# Refining a minibinder against a Slackia cyanophycin synthase-like domain

The surface this binder covers is made of several β-strands, the loops beside them and a small part of a helix, with both hydrophobic and charged side chains on offer. It belongs to the target, a cyanophycin synthase-like N-terminal domain-containing protein from Slackia.

Target sequence: MNSAVSRPPVSVDRISIGNDRIVATLSVAHARFGLTSPRVMARVLERHPNLLRHTCINDEGDTFGAVADHTSIPHLIEHLAIDFQVNNGLHERRESPATFVGSSRWGGVNPDGSRNAQVEISFSDDRIAIRALNEAVALVNGILAKDSAS

Starting minibinder, 67 residues: MSKKKRKFKAIVRPDPFYPGLIHVELLDLESGLGQAKVALTKEEAKKALEKYKKFAEKRNIDLEVEE

Modelled complex:
């Protein structure tokens, strides 16, 4: 018996645009897509090595690197979206660096067994922030989909 | 002569998305990166701010607080 449909590991269900941040509601399709691992992070860091130095006050330290191998996928998406925006500014030769803050949290479980999450990121240009979020989700989905195909 | 403390900023203000709740933020002024959270009460916001102050003291960071 073959399944007729599969969905991506992470879906963007809604983006709300406020004055100084976007709030994205995500769905994580299955619990096995909920956490990072050293293998996932090795693939992510090929493109985003500076993630490990992001300021992130946590129980294990003060950088994302302190928890990167064992944190939530929504938390990774938050930092990826921040890093995409930083990298976009460098390519545009900005006069001064933009500032970015973010947060993430899990939400409730949906009737189909998937789980909601919320990712909030600040922006100086909401169009860039929306692109950054979508590119972060696409990167994560590419990595996680390869694991499910194996 | 080139000694330079890292500079951070903590911001506590009404949350613009969630009426009645409190935005708490810590920003590294050199990198432009930081973290934020939404506190349900003033007491939670005070605890978060105290955590940021302790972090700054531990690391000898110049922390500016804005309310």
């Amino acid at each position: 018996m073959n399944s007729a449909v599969s969905r991506p590991p992470v879906s963007v269900d809604r983006i709300s645009i406020g004055n100084d941040r976007i709030v994205a509601t995500l769905s994580v399709a299955h619990a096995r897509f909920g956490l990072t691992s050293p293998r996932v992070m090795a693939r992510v860091l090929e493109r985003h090595p500076n993630l490990l130095r992001h300021t992130c006050i946590n129980d294990e330290g003060d950088t994302f690197g302190a928890v990167a191998d064992h944190t939530s996928i929504p938390h990774l998406i938050e930092h990826l979206a921040i890093d995409f925006q930083v990298n976009n500014g460098l390519h545009e030769r900005r006069e001064s660096p933009a500032t970015f803050v973010g947060s993430s949290r899990w939400g409730g479980v949906n009737p189909d067994g998937s789980r909601n999450a919320q990712v909030e990121i600040s922006f100086s240009d909401d169009r860039i922030a929306i692109r950054a979020l979508n590119e972060a989700v696409a990167l994560v989905n590419g990595i996680l989909a390869k694991d499910s195909a194996s | 002569m080139s000694k330079k403390k890292r500079k951070f900023k903590a911001i506590v203000r009404p949350d613009p998305f969630y009426p009645g709740l409190i935005h708490v933020e810590l920003l590294d002024l050199e990198s432009g990166l930081g973290q934020a959270k939404v506190a349900l009460t003033k007491e939670e916001a005070k605890k978060a701010l105290e955590k940021y102050k302790k972090f700054a003291e531990k690391r000898n960071i110049d922390l500016e607080v804005e309310e």

All structures and effects on binding are computed estimates that no experiment has tested. Each mutant is built from the best design so far, called the working design, and compared with it. Residues belong to the binder unless labelled as the target's.

## 1. Met1→Leu, Leu27→Val, Ser31→Thr, Leu33→Lys

Met1 and Ser31 lie in loops, Leu27 in the second strand and Leu33 in the third. The starting design has no reliable placement on the target, so their contacts are unknown.

Predicted affinity rises, and this mutant becomes the working design. Lys33 hydrogen-bonds to target His54, forms a salt bridge with target Asp83 and lies against target His54, Ile82 and Val86. Val27 rests on target Thr99, Thr31 grazes target Val86, and Leu1 makes no lasting contact. The strand mutations plausibly help seat the binder, though their effects cannot be separated from the others.

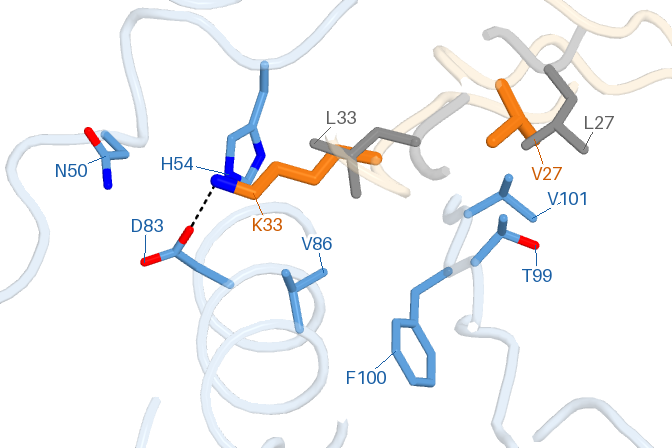
Leu33→Lys and Leu27→Val, with old side chains in gray, new ones in orange and target residues, including His54, Asp83, Val86 and Thr99, in blue. These views use one predicted model apiece and draw its polar contacts as dashes; the description keeps to bonds found in a majority of the models.

## 2. Ala36→Ser, Arg59→Asn

Ala36, in the third strand, touches target Val101 and pairs backbone to backbone with target Gly102. Arg59, in the helix, forms a salt bridge with target Asp62.

The mutant underperforms in silico and is set aside. It has no dependable binding mode, perhaps because serine is too polar beside valine, or because the shorter, neutral asparagine cannot keep the salt bridge.

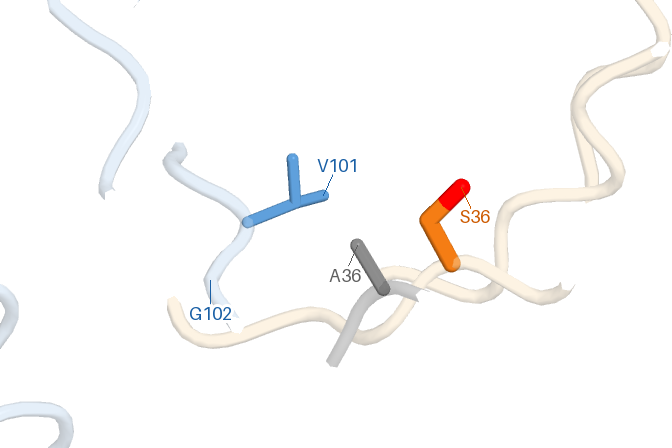
Ala36→Ser beside target Val101 and Gly102.

## 3. Gly34→Ile

Gly34 sits in the third strand, where its backbone hydrogen-bonds to that of target Phe100.

Predicted affinity falls sharply, so glycine stays. The binder can no longer be placed with confidence. A likely explanation is that the paired strands leave no room for a bulky side chain here.

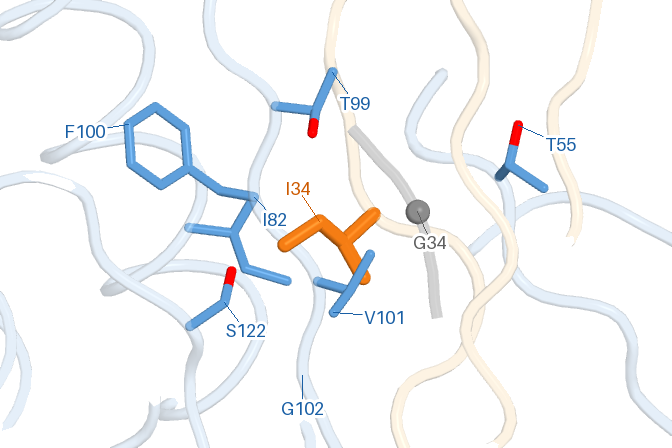
Gly34→Ile laid onto the working design's pose, near target Thr55, Ile82 and Phe100.

## 4. Glu25→Val, Gln35→Lys, Val38→Leu, Phe55→Lys

Glu25, in the second strand, forms a salt bridge with target Arg21 and touches target Val101. Gln35, in the third, lies against target Cys56 and Ile57 and hydrogen-bonds to the latter's backbone. Loop residue Val38 meets target Ser103, while helix residue Phe55 covers target Ile57 and Asp62.

This set is expected to hurt badly and is dropped. No clear complex emerges. Losing an acid and putting lysines beside the hydrophobic target Ile57 could both contribute.

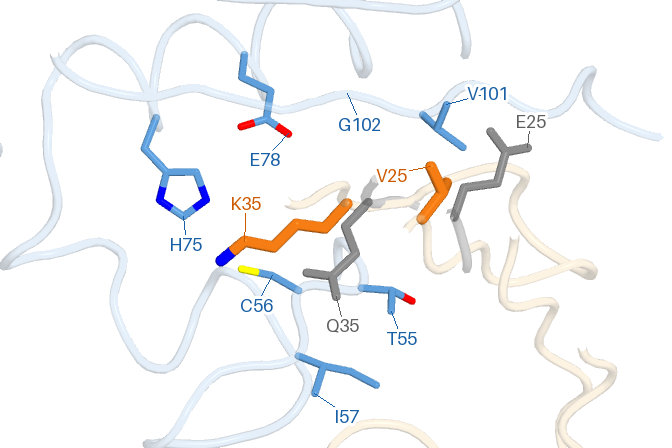
Gln35→Lys and Glu25→Val with target Cys56, Ile57 and Val101.

## 5. Arg13→Ser, Glu25→Val, Gly34→Ala, Lys51→Gly

Arg13, in the first strand, pairs with target Asp20 but sits near the like-charged target Arg21, Glu25's partner. Gly34 bonds to the backbone of target Phe100, and helix residue Lys51 leans on target Ile57.

The mutant underperforms by a wide margin in silico, with no settled placement. Lost salt bridges, crowding at position 34 and a helix loosened by glycine are all possible causes.

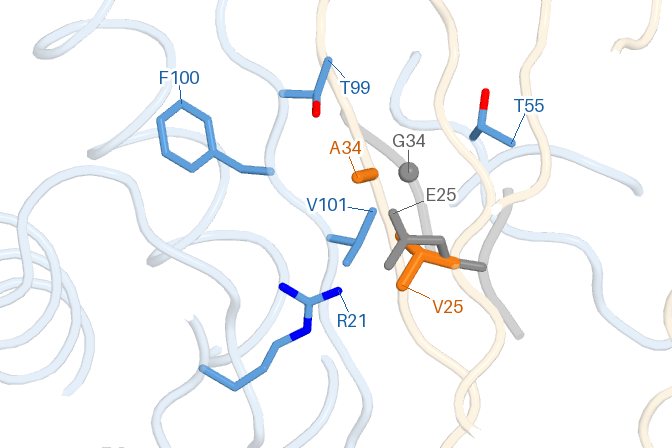
Gly34→Ala and Glu25→Val laid onto the working design's pose, with target Arg21, Phe100 and Val101.

## 6. Phe55→Lys

Phe55, the helix's aromatic contact with target Ile57 and Asp62, now changes alone.

Predicted affinity drops steeply, and the binding mode becomes uncertain. Lysine could in principle pair with the aspartate, but that apparently cannot replace a broad ring against the isoleucine. This mutation may be enough to explain mutant 4.

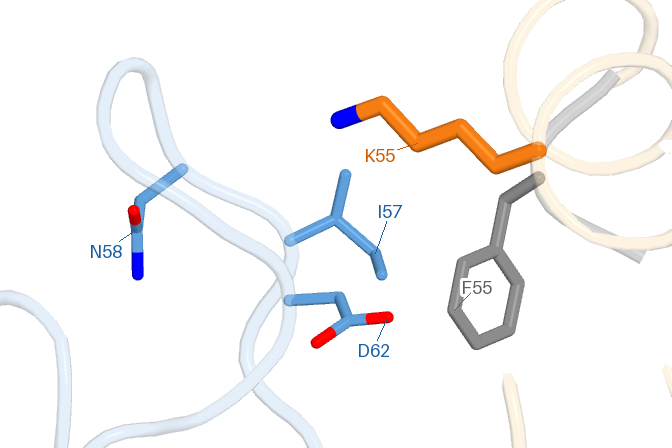
Phe55→Lys laid onto the working design's pose, beside target Ile57, Asn58 and Asp62.

## 7. Phe17→Val, Glu25→Asp

Phe17 reaches from a loop across target Gly18, Arg21, Ile22 and Val23. Glu25 contacts target Arg21 and Val101.

The pair is expected to hurt greatly and is not kept. With no trustworthy complex to inspect, the cause is open: valine may cover too little of the ring's patch, or aspartate may be too short.

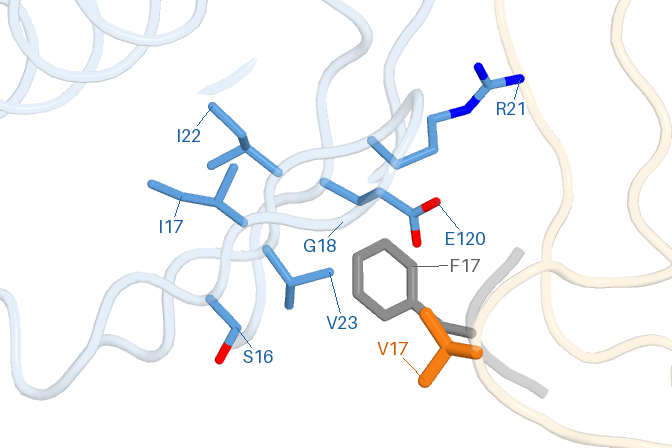
Phe17→Val among target Gly18, Arg21, Ile22 and Val23.

## 8. Phe17→Ala, Glu25→Val

The same two residues, both touching target Arg21, now become small and nonpolar.

Predicted affinity falls far below the working design's, and the binder finds no definite position. The ring and the negative charge disappear together, so either loss could be responsible.

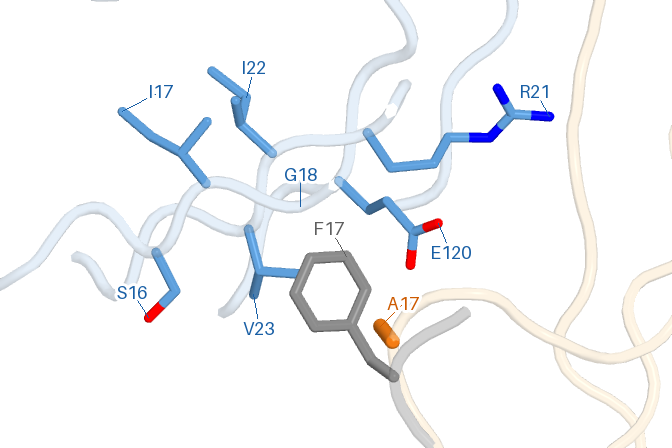
Phe17→Ala laid onto the working design's pose, with target Gly18, Arg21 and Val23.

## 9. Phe17→Glu, Lys33→Glu, Gly34→Leu, Lys37→Ser

Phe17 covers the patch around target Val23. Along the third strand, Lys33 pairs with target Asp83, Gly34 bonds to target Phe100, and Lys37 brushes target Ile57.

In silico, the mutant underperforms severely and lacks a reliable placement. Glu33 might repel target Asp83, leucine might obstruct strand pairing, and glutamate seems a poor substitute for a ring.

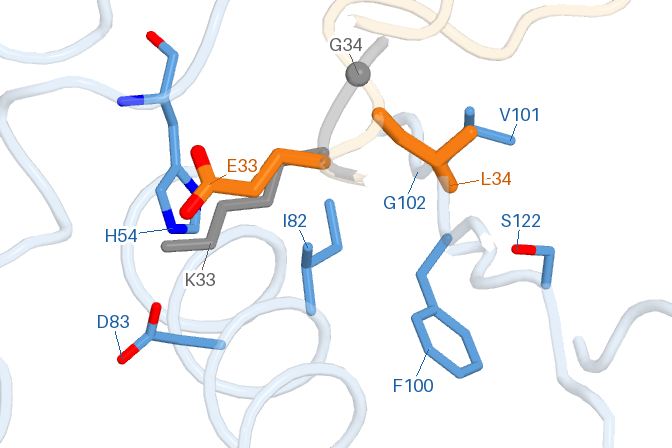
Lys33→Glu and Gly34→Leu laid onto the working design's pose, near target His54, Asp83 and Phe100.

## 10. Phe8→Ala, Leu29→Val, Lys33→Gln, Lys37→Gln

Phe8, in the first strand, rests on target Thr55, while loop residue Leu29 has no consistent target contact. Lys33 lies by target His54 and Asp83, and Lys37 skims target Ile57.

Predicted affinity falls, leaving the working design unchanged. The modeled complex is uncertain, but removing the ring at position 8 or the charge at 33 could matter.

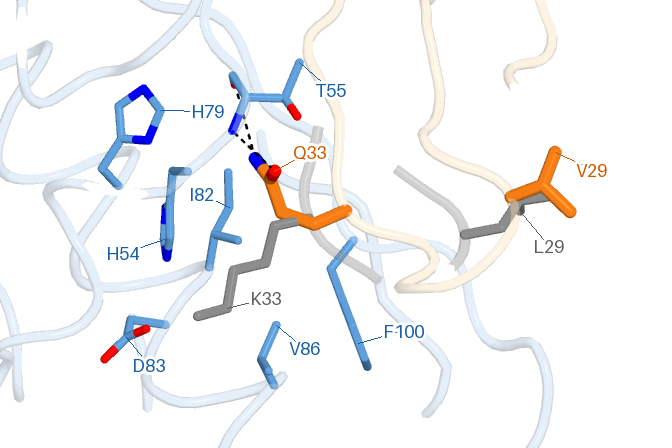
Lys33→Gln and Leu29→Val with target His54, Ile82, Asp83 and Val86.

## 11. Phe8→Thr

Only Phe8, the ring against target Thr55, changes here.

The mutation is expected to hurt a great deal, and no clear binding mode remains. That modest contact hardly explains so large an effect, so the ring may also support the binder's own fold.

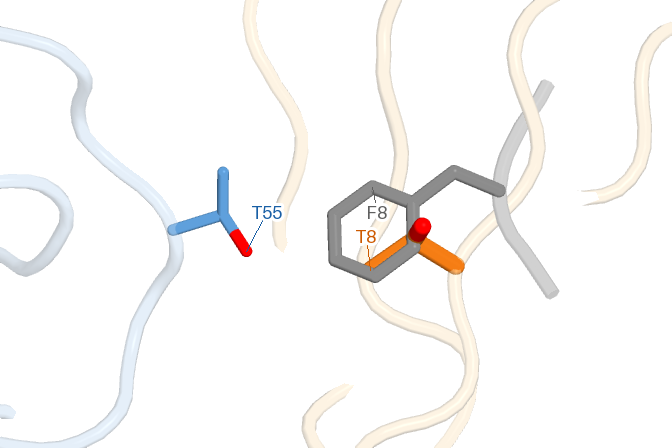
Phe8→Thr beside target Thr55.

## 12. Lys33→Ile

Lys33 makes polar bonds to target His54 and Asp83 while lying against target His54, Ile82 and Val86.

Predicted affinity rises sharply, and Ile33 enters the working design. Isoleucine gives up the polar bonds but keeps the same packing partners. The site probably values a compact hydrophobic shape over a charge that is costly to remove from water.

Elsewhere, Asp15 pairs with target Arg21, Phe17 reaches target Ser16, and Tyr18 hydrogen-bonds to target Glu120 instead of target Arg105. Target Arg21 loses both its hydrogen bond with His23 and its closeness to Arg13.

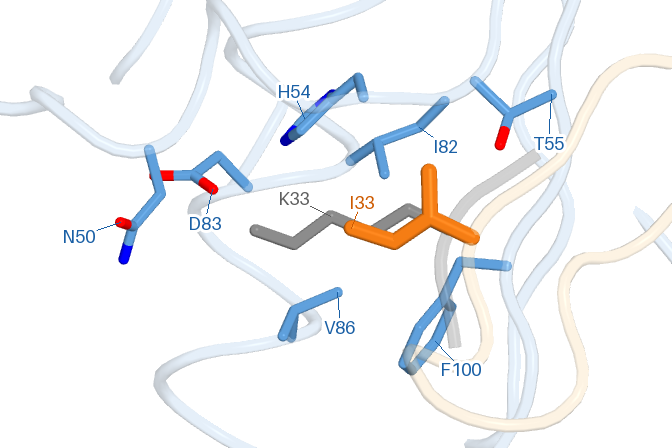
Lys33→Ile among target His54, Ile82, Asp83 and Val86.

## 13. Glu25→Asp

In the current working design, Glu25 rests against target Val101. The mutation shortens it by one carbon.

Predicted affinity is essentially unchanged, and Glu25 stays. Asp25 trades that contact for a salt bridge with target Arg21, which parts from Asp15 and is again near Arg13. His23 and Asp28 gain hydrogen bonds to target Glu120 and Thr55 respectively, while Tyr18 loses those to target Gln118 and Glu120. These changes seem to cancel, which points to Phe17→Val as the likelier problem in mutant 7.

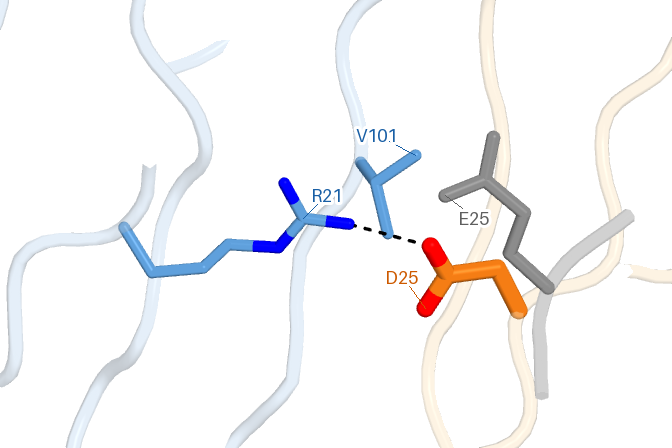
Glu25→Asp with target Arg21 and Val101.

## 14. Phe17→Asn, Glu25→Asp, Ile33→Val, Val38→Leu

Phe17 spans target Ser16, Gly18, Arg21 and Val23, and Glu25 touches target Val101. Ile33 nestles among target His54, Ile82 and Val86, while Val38 grazes target Arg21 and Glu120.

This mutant underperforms heavily in silico. Asn17 only brushes target Val23, Val33 no longer reaches target Val86, and Tyr18 loses its bond to target Glu120. Asp25 pairs with target Arg21 and Leu38 meets target Glu120, but the lost hydrophobic coverage probably outweighs these gains.

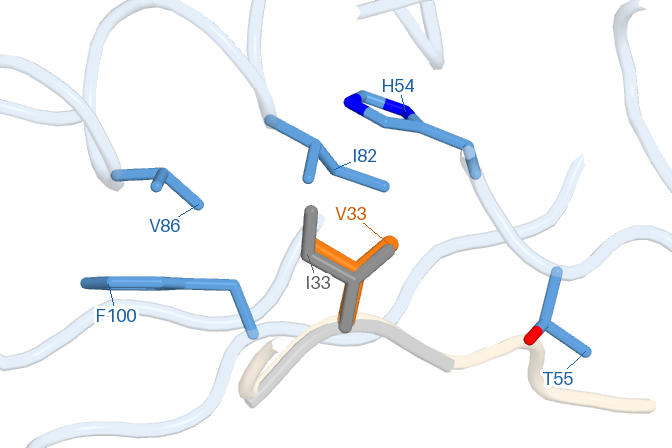
Ile33→Val near target His54, Ile82 and Val86.

## 15. Phe17→His, Tyr18→Arg, Asp28→Glu, Gly34→Lys

Phe17 covers the target Val23 patch, and its loop neighbor Tyr18 hydrogen-bonds to target Gln118 and Glu120. Asp28, in the second strand, lightly touches target Thr55, and Gly34 pairs with target Phe100.

The combination is expected to hurt severely and yields no credible placement. A long side chain at 34 is a reasonable suspect, as is the more polar ring at 17.

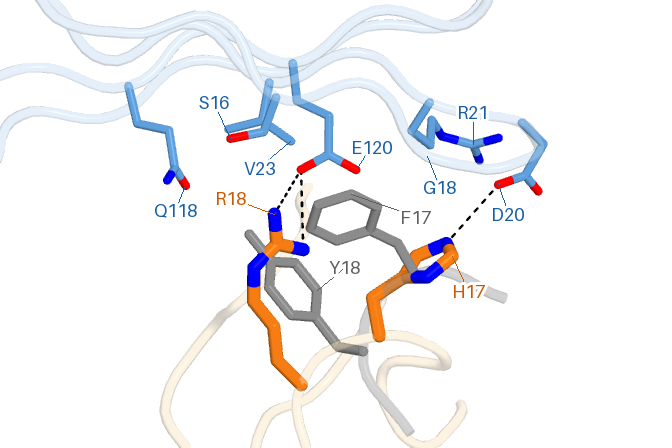
Phe17→His and Tyr18→Arg with target Arg21, Val23, Gln118 and Glu120.

## 16. Ile33→Leu

Ile33, against target His54, Ile82 and Val86, is exchanged for an isomer that branches one carbon farther out.

Predicted affinity falls steeply, so isoleucine remains. Leu33 touches target His54 and Phe100 but leaves target Ile82 and Val86. Ala36 loses target Val101, and Asp15 trades its salt bridge with target Arg21 for proximity to the like-charged target Glu120. Shape, beyond hydrophobicity alone, appears to matter here.

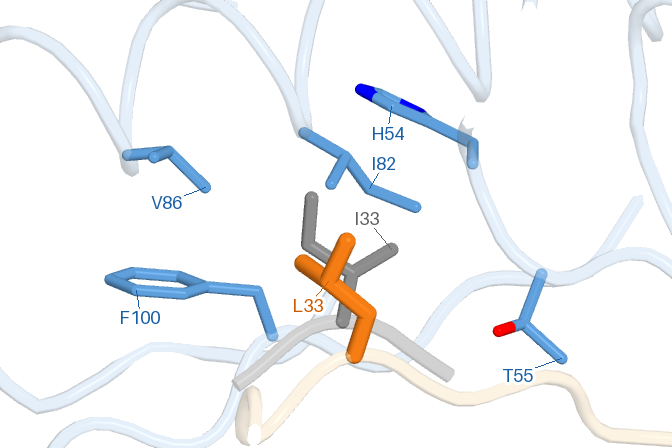
Ile33→Leu with target His54, Ile82, Val86 and Phe100.

## 17. Pro16→Lys, His23→Leu, Gly34→Val, Ala36→Val

Loop residue Pro16 rests on target Asp20, and His23, in the second strand, just reaches target Arg21. Gly34 and Ala36 bond to the backbones of target Phe100 and Gly102 respectively.

The mutant greatly underperforms in silico, without a well-defined complex. The branched valines may push the paired strands apart, although no mutation is isolated here.

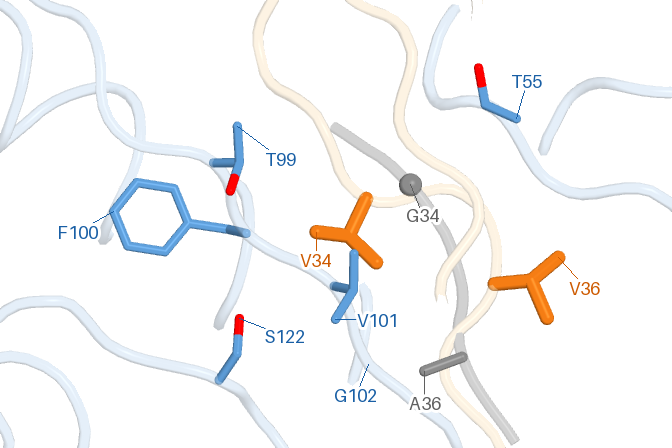
Gly34→Val and Ala36→Val laid onto the working design's pose, along target Phe100, Val101 and Gly102.

## 18. Lys4→Arg, His23→Asn

Lys4 lies in a loop without lasting target contact, and His23 grazes target Arg21.

This mutant outperforms the working design in silico and replaces it. Arg4 still makes no steady contact, and Asn23 only brushes target Glu120, so direct contacts do not explain the gain. The effect may be indirect: Arg6 now pairs with target Asp62, and Pro16 meets target Arg21. Against that, Asp15 and Tyr18 lose their polar bonds to the target, and Arg13 again sits near target Arg21.

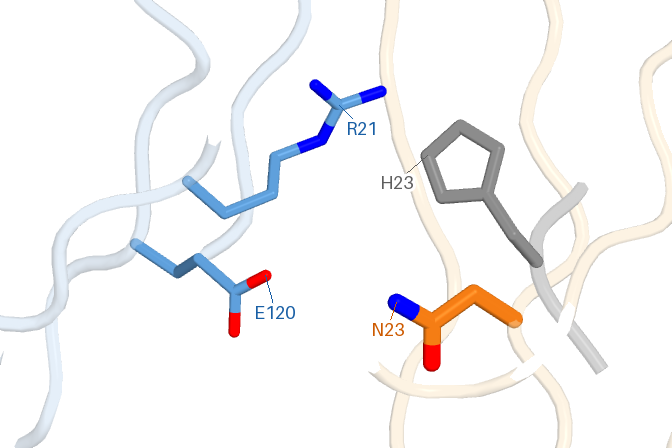
His23→Asn near target Arg21 and Glu120.

## What this target wants from a binder

Mutant 18 is the best design overall, with predicted affinity far above the start. It carries Met1→Leu, Lys4→Arg, His23→Asn, Leu27→Val, Ser31→Thr and Leu33→Ile.

Final sequence: LSKRKRKFKAIVRPDPFYPGLINVELVDLETGIGQAKVALTKEEAKKALEKYKKFAEKRNIDLEVEE

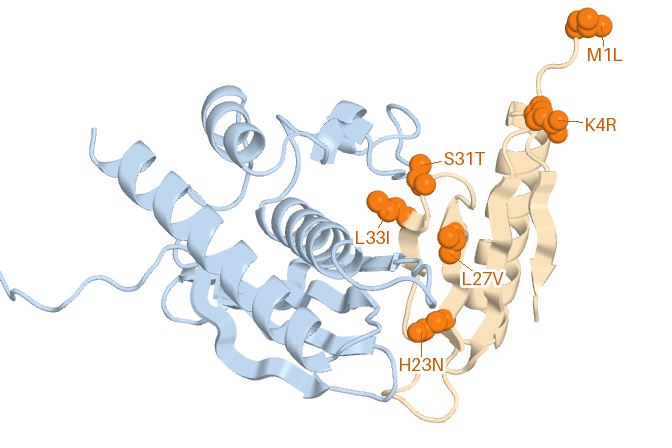
The final complex, with the target pale blue, the binder pale orange and side chains that differ from the start as orange spheres.

The predictions favor a binder strand that pairs with the target's backbone, with Gly32 and Gly34 bonding to target Phe100 and Ala36 to target Gly102. Within that strand, Gln35 bonds to the backbone of target Ile57, and isoleucine is the preferred residue at 33, against target His54 and Ile82.

They also favor aromatic rings around this strand: Phe8 on target Thr55, Phe55 on target Ile57 and Phe17 across the target Val23 patch. Single mutations support the first two, whereas Phe17 changes only alongside other residues.

Complementary charges complete the modeled interface, with Arg6 and Arg59 at target Asp62, Arg13 at target Asp20 and an acid at 25 near target Arg21. Glutamate and aspartate fare alike there.

The predictions argue against shrinking the rings or making them polar, against leucine or lysine in place of Ile33, and against adding a side chain at 34, where every mutant that replaces glycine underperforms badly.